Target, HDPD: MRADQKIGACDADNLFIDGKFPVDAVGVTIASGEGVLARGTVVAMSSKTKKCVILGTAAGESETLTPFGVLCDEVDATSTDAFTTAYRSGHFNREALIVDDDYTITEADEAALRNGGIFLDSAM

Starting binder, a 69-residue minibinder: GEEEEEEKAAEMVDLYIEMGRAAFNVKRQIKLVKERGSLSSSALNSVVELIKNFIEQANKLLDFIKKLQ

Modelled complex:
């Protein structure tokens, strides 16, 4: 696989629908134990820890995991918390986004992402 | 009391959820290794560390239940 076809390739991975939407990125902390997460992974922020985990993670008792952003770059949070950047706004290709295994982005997830300025559409 | 038992049951559920998250992280990491087609030392080390984390979480749940007996 060429670099422009790998997870983490910028516009070559068709992450964005178009370049007309404002794109903003902010720093986030990915919780230790998440392993290696690719560019384009949707992360949710924990109400308990204020750290991010991949969208699709089960929430604990009295915890809310709120879809927050899309990872800008690959990050390794295997053994320690990892600081990285996530897109907080933009117009993304739904089919290029990565969520946890066996999870499908729900209408509620999309609404939460829209509230933060992240809009999903199909590239077709 | 009843409230104390409900709090202990809730903690058991939380520990179970943490163990489940750890298990899912292992699964996802193994799929990533398969996708990339590489058994590099760093890729395998990541899987090993995530398995250790899963075992640790499982032991926390087990120890908690033993203390309730």
């Amino acid at each position: 696989m060429r670099a422009d076809q790998k997870i983490g390739a910028c516009d070559a991975d068709n992450l964005f629908i178009d370049g007309k939407f404002p794109v903003d990125a902010v720093g986030v902390t990915i919780a230790s134990g998440e392993g290696v997460l690719a560019r384009g992974t949707v992360v949710a922020m924990s109400s308990k820890t204020k750290k991010c985990v991949i969208l699709g993670t089960a929430a604990g008792e009295s915890e809310t995991l709120t879809p927050f952003g899309v990872l800008c770059d690959e990050v390794d949070a295997t053994s320690t918390d990892a600081f990285t950047t996530a897109y907080r706004s933009g117009h993304f290709n739904r089919e290029a986004l990565i969520v946890d295994d066996d999870y499908t982005i729900t209408e509620a997830d999309e609404a939460a992402l829209r509230n933060g300025g992240i809009f999903l559409d199909s590239a077709m | 009391g009843e409230e104390e038992e409900e709090e202990k049951a809730a903690e058991m559920v939380d520990l179970y959820i943490e163990m489940g998250r750890a298990a899912f992280n292992v699964k996802r990491q193994i799929k990533l290794v398969k996708e990339r087609g590489s058994l590099s030392s760093s890729a395998l080390n990541s899987v090993v560390e995530l398995i250790k984390n899963f075992i640790e979480q499982a032991n926390k749940l087990l120890d908690f239940i033993k203390k309730l007996q």

The site on HDPD combines strands and loops. One part is the stretch G33, E34, G35 and V36, together with I54, E74 and T78. Another is the loop from T57 to E63, and a third is the acidic run D100, D101 and D102. The binder meets this surface mainly through its first helix. Binder V13, D14, I17 and R21 lie along the T57 to E63 loop, while N25, Q29 and L32 face the target's G33 to V36 stretch. Binder K27, R28, K31 and R36 pair with target carboxylates, and L50 reaches in from the second helix.

All structures and binding effects here are computed, and none comes from an experiment. Each variant is made from, and compared with, the best design so far, called the parent.

L to V at position 32 is predicted to bind worse. In the parent, this first-helix leucine rests against target V36. Valine is also hydrophobic, but it is a carbon shorter and only grazes V36. The likely cost is reach, since a nonpolar contact depends on the surfaces fitting closely. The starting design remains the parent.

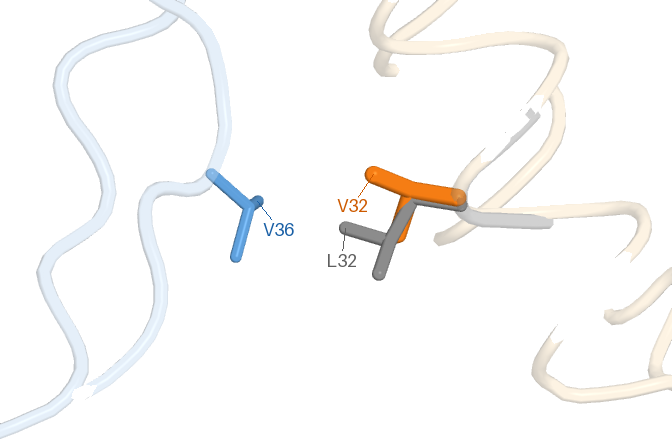
L to V at position 32 beside target V36, with the old side chain in gray, the new one in orange and target residues in blue. Dashes in these pictures mark polar contacts in a single prediction; a bond that most other predictions lack is treated as absent in the text.

Q to V at position 29 is predicted to bind far worse. The parent's glutamine lies against target V36 and hydrogen bonds to its backbone. The variant cannot be placed on the target with confidence, so its contacts are unknown. Valine has no polar group for that bond, and its short, branched side chain may also be unable to reach V36 as a nonpolar partner. Q29 stays.

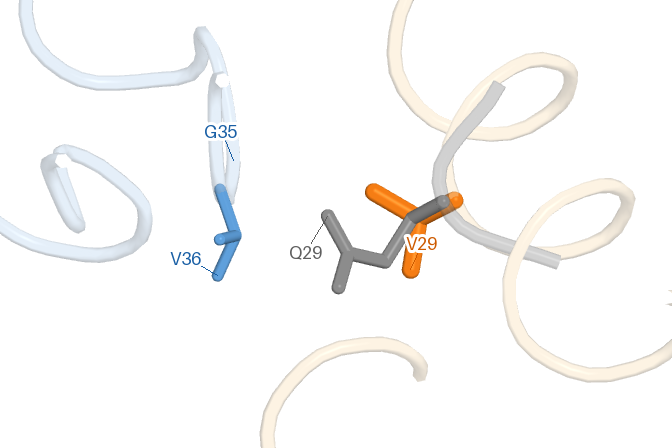
Q to V at position 29, with target G35 and V36.

With L to M at position 32, predicted binding is about the same. Methionine sits against target V36 just as leucine does. Set beside the valine result, this suggests that the position needs a nonpolar side chain of sufficient length, with some freedom in its shape. With no gain, the parent keeps leucine.

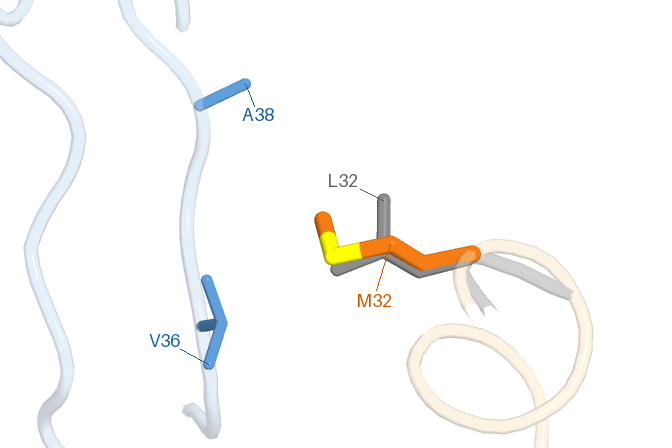
L to M at position 32, with target V36 and A38.

E to P at position 35 gives a variant predicted to bind worse. Neither residue holds a steady contact with the target, but contacts disappear elsewhere: binder R36 loses its salt bridge to target E74, and binder I17 no longer meets target A58. Proline lacks a backbone NH and restricts backbone geometry, so it probably disturbs the first helix and the way it sits on the target. The mutation is dropped.

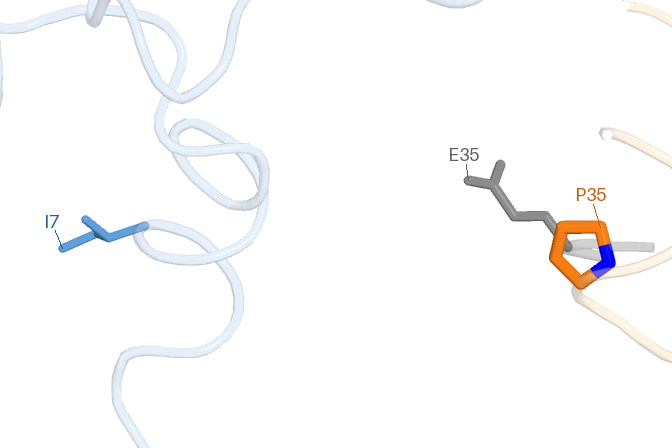
E to P at position 35, with target I7.

L to A at position 50 is predicted to bind far worse. From the second helix, the parent's leucine covers target G33, G35 and T78. Glycines have no side chain, so they leave an open stretch of backbone for a large nonpolar residue to lie on. Alanine probably leaves that space unfilled, although the variant's modelled position is too uncertain to show it. L50 is retained.

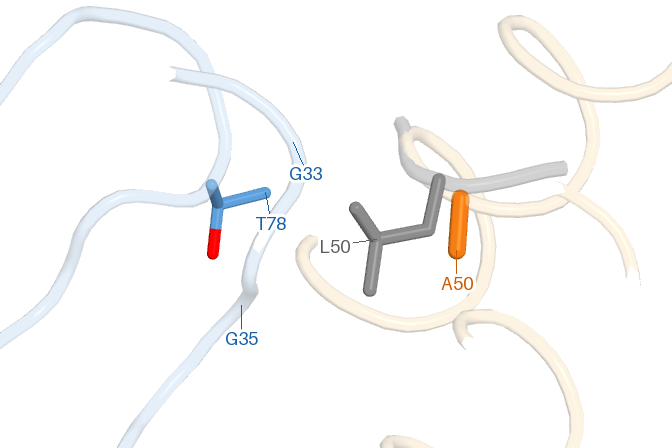
L to A at position 50, with the variant laid onto the parent's pose beside target G33, G35 and T78.

F to K at position 24 is predicted to bind better. The phenylalanine, on the first helix, only skims target D100 and D101. Lysine forms a salt bridge with D100 and a hydrogen bond to the backbone of D101. An aromatic ring has little to offer this acidic loop, whereas a flexible chain ending in a positive amine complements it, which plausibly accounts for the gain. The K24 variant becomes the parent.

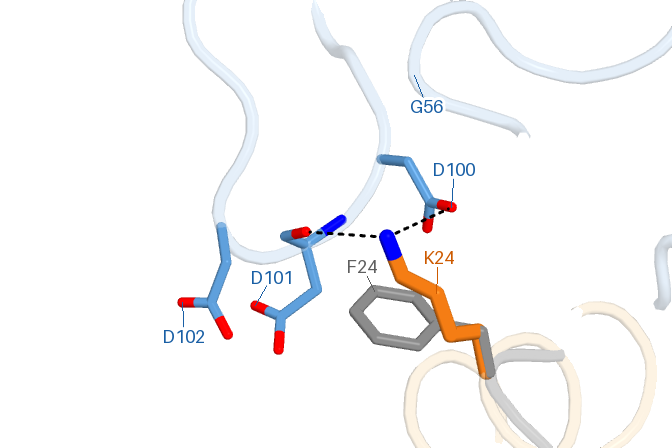
F to K at position 24, with target G56, D100, D101 and D102.

N to A at position 25 yields a variant predicted to bind better. The asparagine touches target G33 and hydrogen bonds to its backbone. Alanine gives up that bond and makes only faint contact with G33 and E34. Nearby, however, binder K24 and R28 now press against target D100, and binder K27 against D101. The smaller residue may let the helix settle closer to the acidic loop, and alanine's preference for helices may help too. A25 is carried forward with K24 in the new parent.

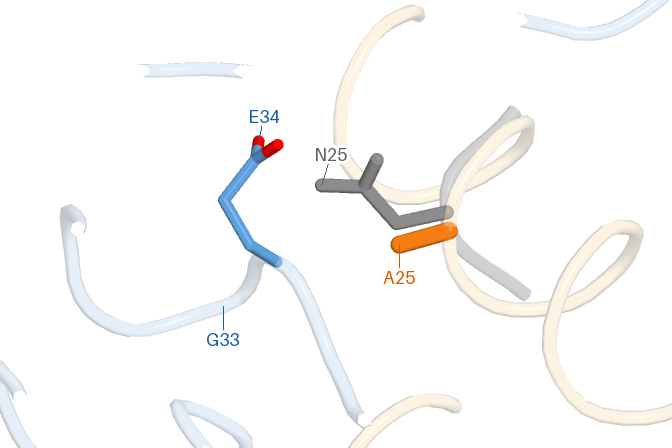
N to A at position 25, with target G33 and E34.

E to M at position 49 leaves predicted binding essentially unchanged. This second-helix residue only brushes target T78 and S79, whether it is glutamate or methionine. Trading a charge for a nonpolar chain creates no firm contact, so the position appears peripheral even though it is next to binder L50. The parent is unchanged.

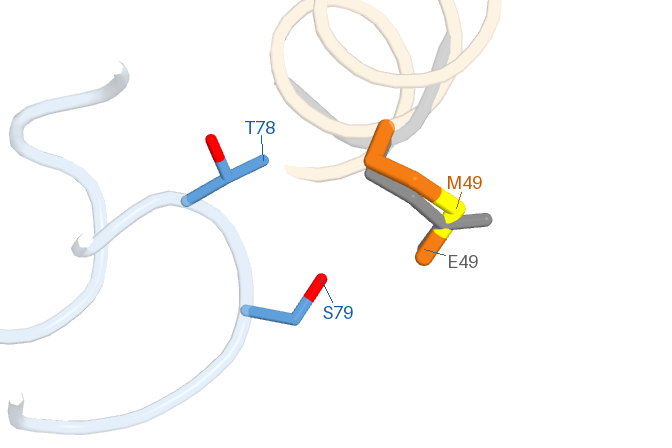
E to M at position 49, with target T78 and S79.

I to V at position 17 is predicted to bind about as well as the parent. Isoleucine lies across target A58, A59 and G60, while the shorter valine keeps only A58. A modest nonpolar contact with this loop seems to be enough, perhaps because binder D14 and R21 tie the helix to the loop's backbone on either side. I17 stays.

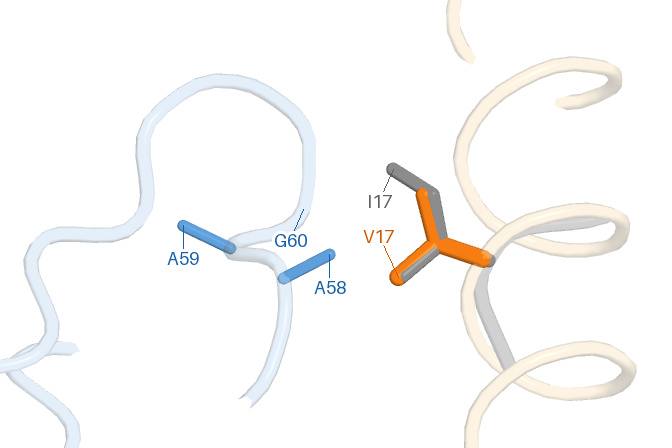
I to V at position 17, with target A58, A59 and G60.

For Q to N at position 29, predicted binding is level with the parent. Asparagine preserves the hydrogen bond to the backbone of target V36 but loses glutamine's close fit against that residue. Binder A25 also comes into contact with target E34. Unlike valine, the shorter amide can still satisfy the strand's backbone, which may be why it is tolerated. It is not adopted.

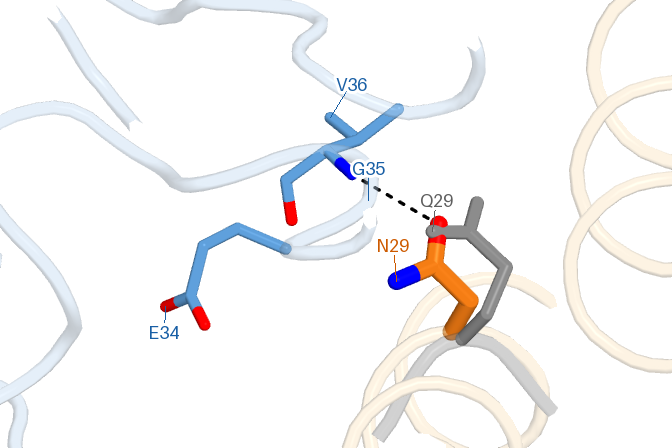
Q to N at position 29, with target E34, G35 and V36.

V to Y at position 13 makes no real difference to predicted binding. Valine sits against target E61, whereas tyrosine passes lightly over A59, G60 and E61. The larger ring apparently finds no snug place on this loop, and loosening the E61 contact carries no evident cost. The parent keeps V13.

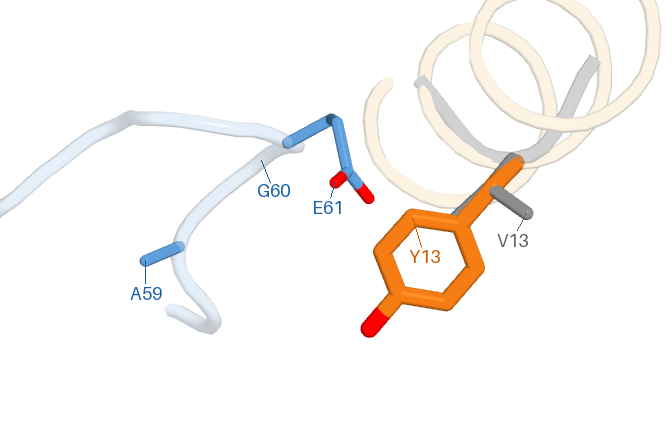
V to Y at position 13, with target A59, G60 and E61.

L to V at position 32, now made in the parent carrying K24 and A25, is again predicted to bind worse. Leucine reaches target V36, but valine here has no steady contact with the target at all. The gains near the acidic loop do not appear to remove the need for length at this position, and L32 stays.

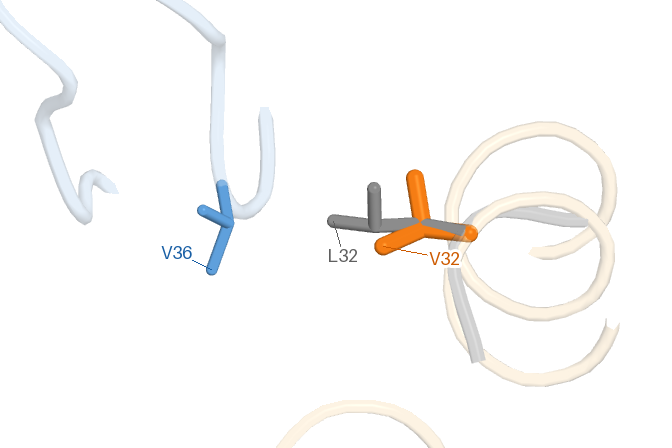
L to V at position 32 in the K24 and A25 background, with target V36.

K to N at position 31 is predicted to bind much like the parent. The lysine's salt bridge to target D101 gives way to a hydrogen bond from asparagine to the same residue. A neutral donor seems adequate here, possibly because binder K24 and K27 already bring positive charge to that loop. The mutation is not kept.

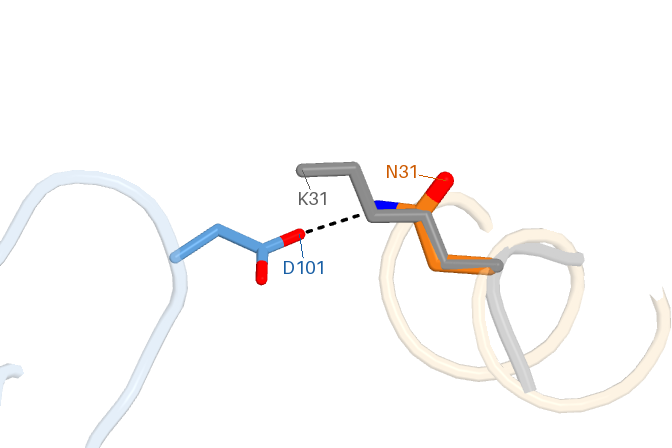
K to N at position 31, with target D101.

Q to M at position 29 has no clear effect on predicted binding. Methionine keeps the close fit against target V36 but cannot make glutamine's hydrogen bond to its backbone. This mirrors asparagine, which keeps the bond and loses the fit. Either interaction may therefore be sufficient, and valine may fare badly because it supplies neither, though it was tried in an earlier parent. Glutamine, which offers both, remains.

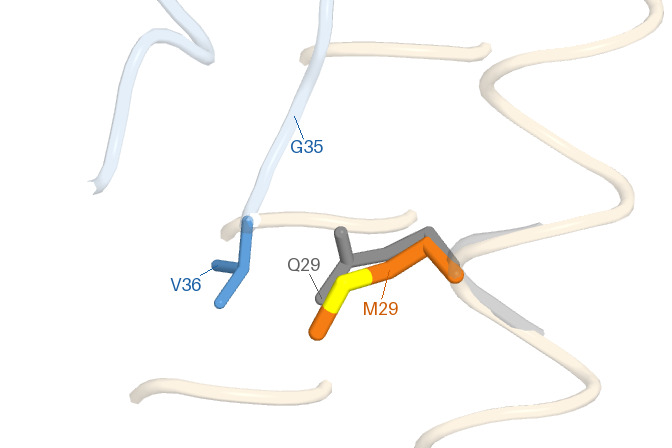
Q to M at position 29, with target G35 and V36.

L to M at position 32, repeated in the current parent, again leaves predicted binding about where it was. Both side chains rest against target V36. Methionine matches leucine and valine falls short in both backgrounds, which strengthens the inference that reach matters here. The parent does not change.

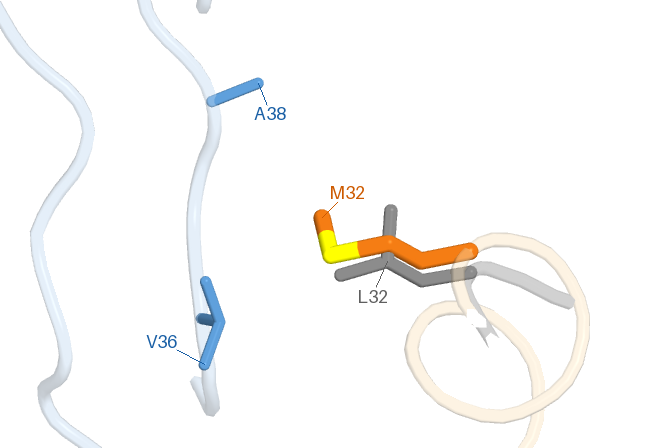
L to M at position 32 in the K24 and A25 background, with target V36 and A38.

A to K at position 25 is predicted to bind far worse. Where alanine scarcely meets the target, lysine lies against E34, forms salt bridges with E34 and D100, and hydrogen bonds to T57. Meanwhile, binder K27 loses both its close contact and its salt bridge with target D101, and binder R28 no longer presses against D100. The long side chain may crowd the interface and compete with R28 for the same carboxylates, although the contacts alone do not explain the size of the drop. Together with the asparagine result, this points to a position best kept small. A25 stays.

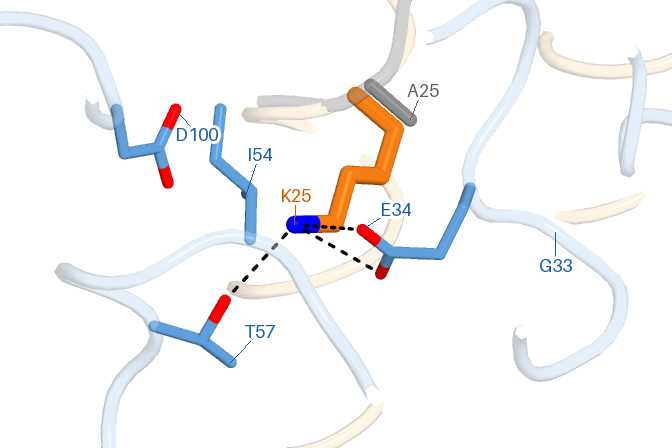
A to K at position 25, with target G33, E34, I54, T57 and D100.

With K to F at position 27, the variant is predicted to bind about equally well. Lysine lies against target D101 and forms salt bridges with D101 and D102, while phenylalanine keeps only the contact with D101. Those salt bridges seem dispensable, perhaps because exposed charge pairs gain little over being surrounded by water. The parent keeps K27.

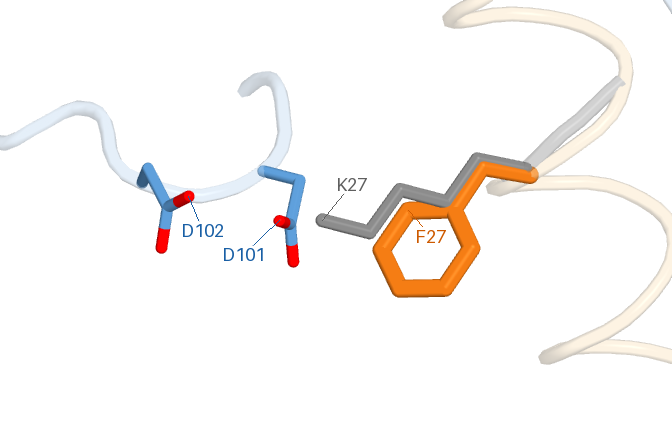
K to F at position 27, with target D101 and D102.

The best design overall carries F to K at position 24 and N to A at position 25. It is predicted to bind better than the starting design, and its interface is modelled with confidence.

Final binder: GEEEEEEKAAEMVDLYIEMGRAAKAVKRQIKLVKERGSLSSSALNSVVELIKNFIEQANKLLDFIKKLQ

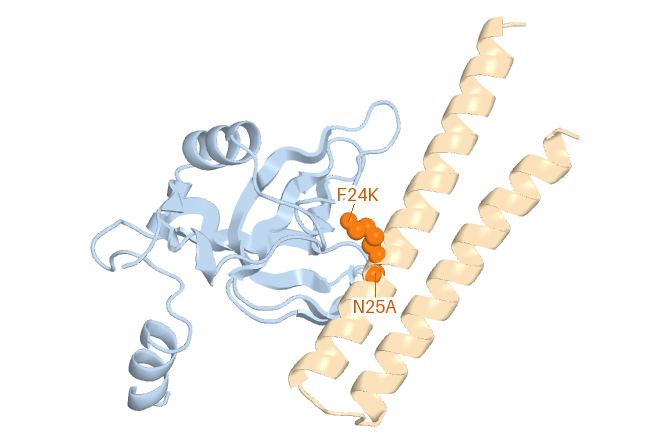
The whole final complex, with the target in pale blue, the binder in pale orange and the side chains that differ from the start as orange spheres.

Against HDPD, the predictions favor a binder that covers the G33 to V36 stretch closely and brings positive charge to the acidic loop. Binder position 50 needs bulk like leucine's over target G33, G35 and T78. Position 32 needs a nonpolar side chain long enough to reach target V36, such as leucine or methionine. Position 29 needs to fit against V36 or hydrogen bond to its backbone, and glutamine does both. At position 24, lysine facing target D100 and D101 is favored over phenylalanine, and position 25 does best as alanine.

The final model also has binder R28 paired with target E34 and D100, R21 with E63, D14 with K48, and R36 with E74, while D14 and R21 hydrogen bond to the backbone of the T57 to E63 loop. These residues were never mutated, so their importance is untested. Binder positions 13, 17, 27, 31 and 49 each tolerate the substitution tried. The predictions argue against valine at 29 or 32, alanine at 50, proline at 35 in the first helix, and lysine at 25, even though that lysine makes salt bridges of its own.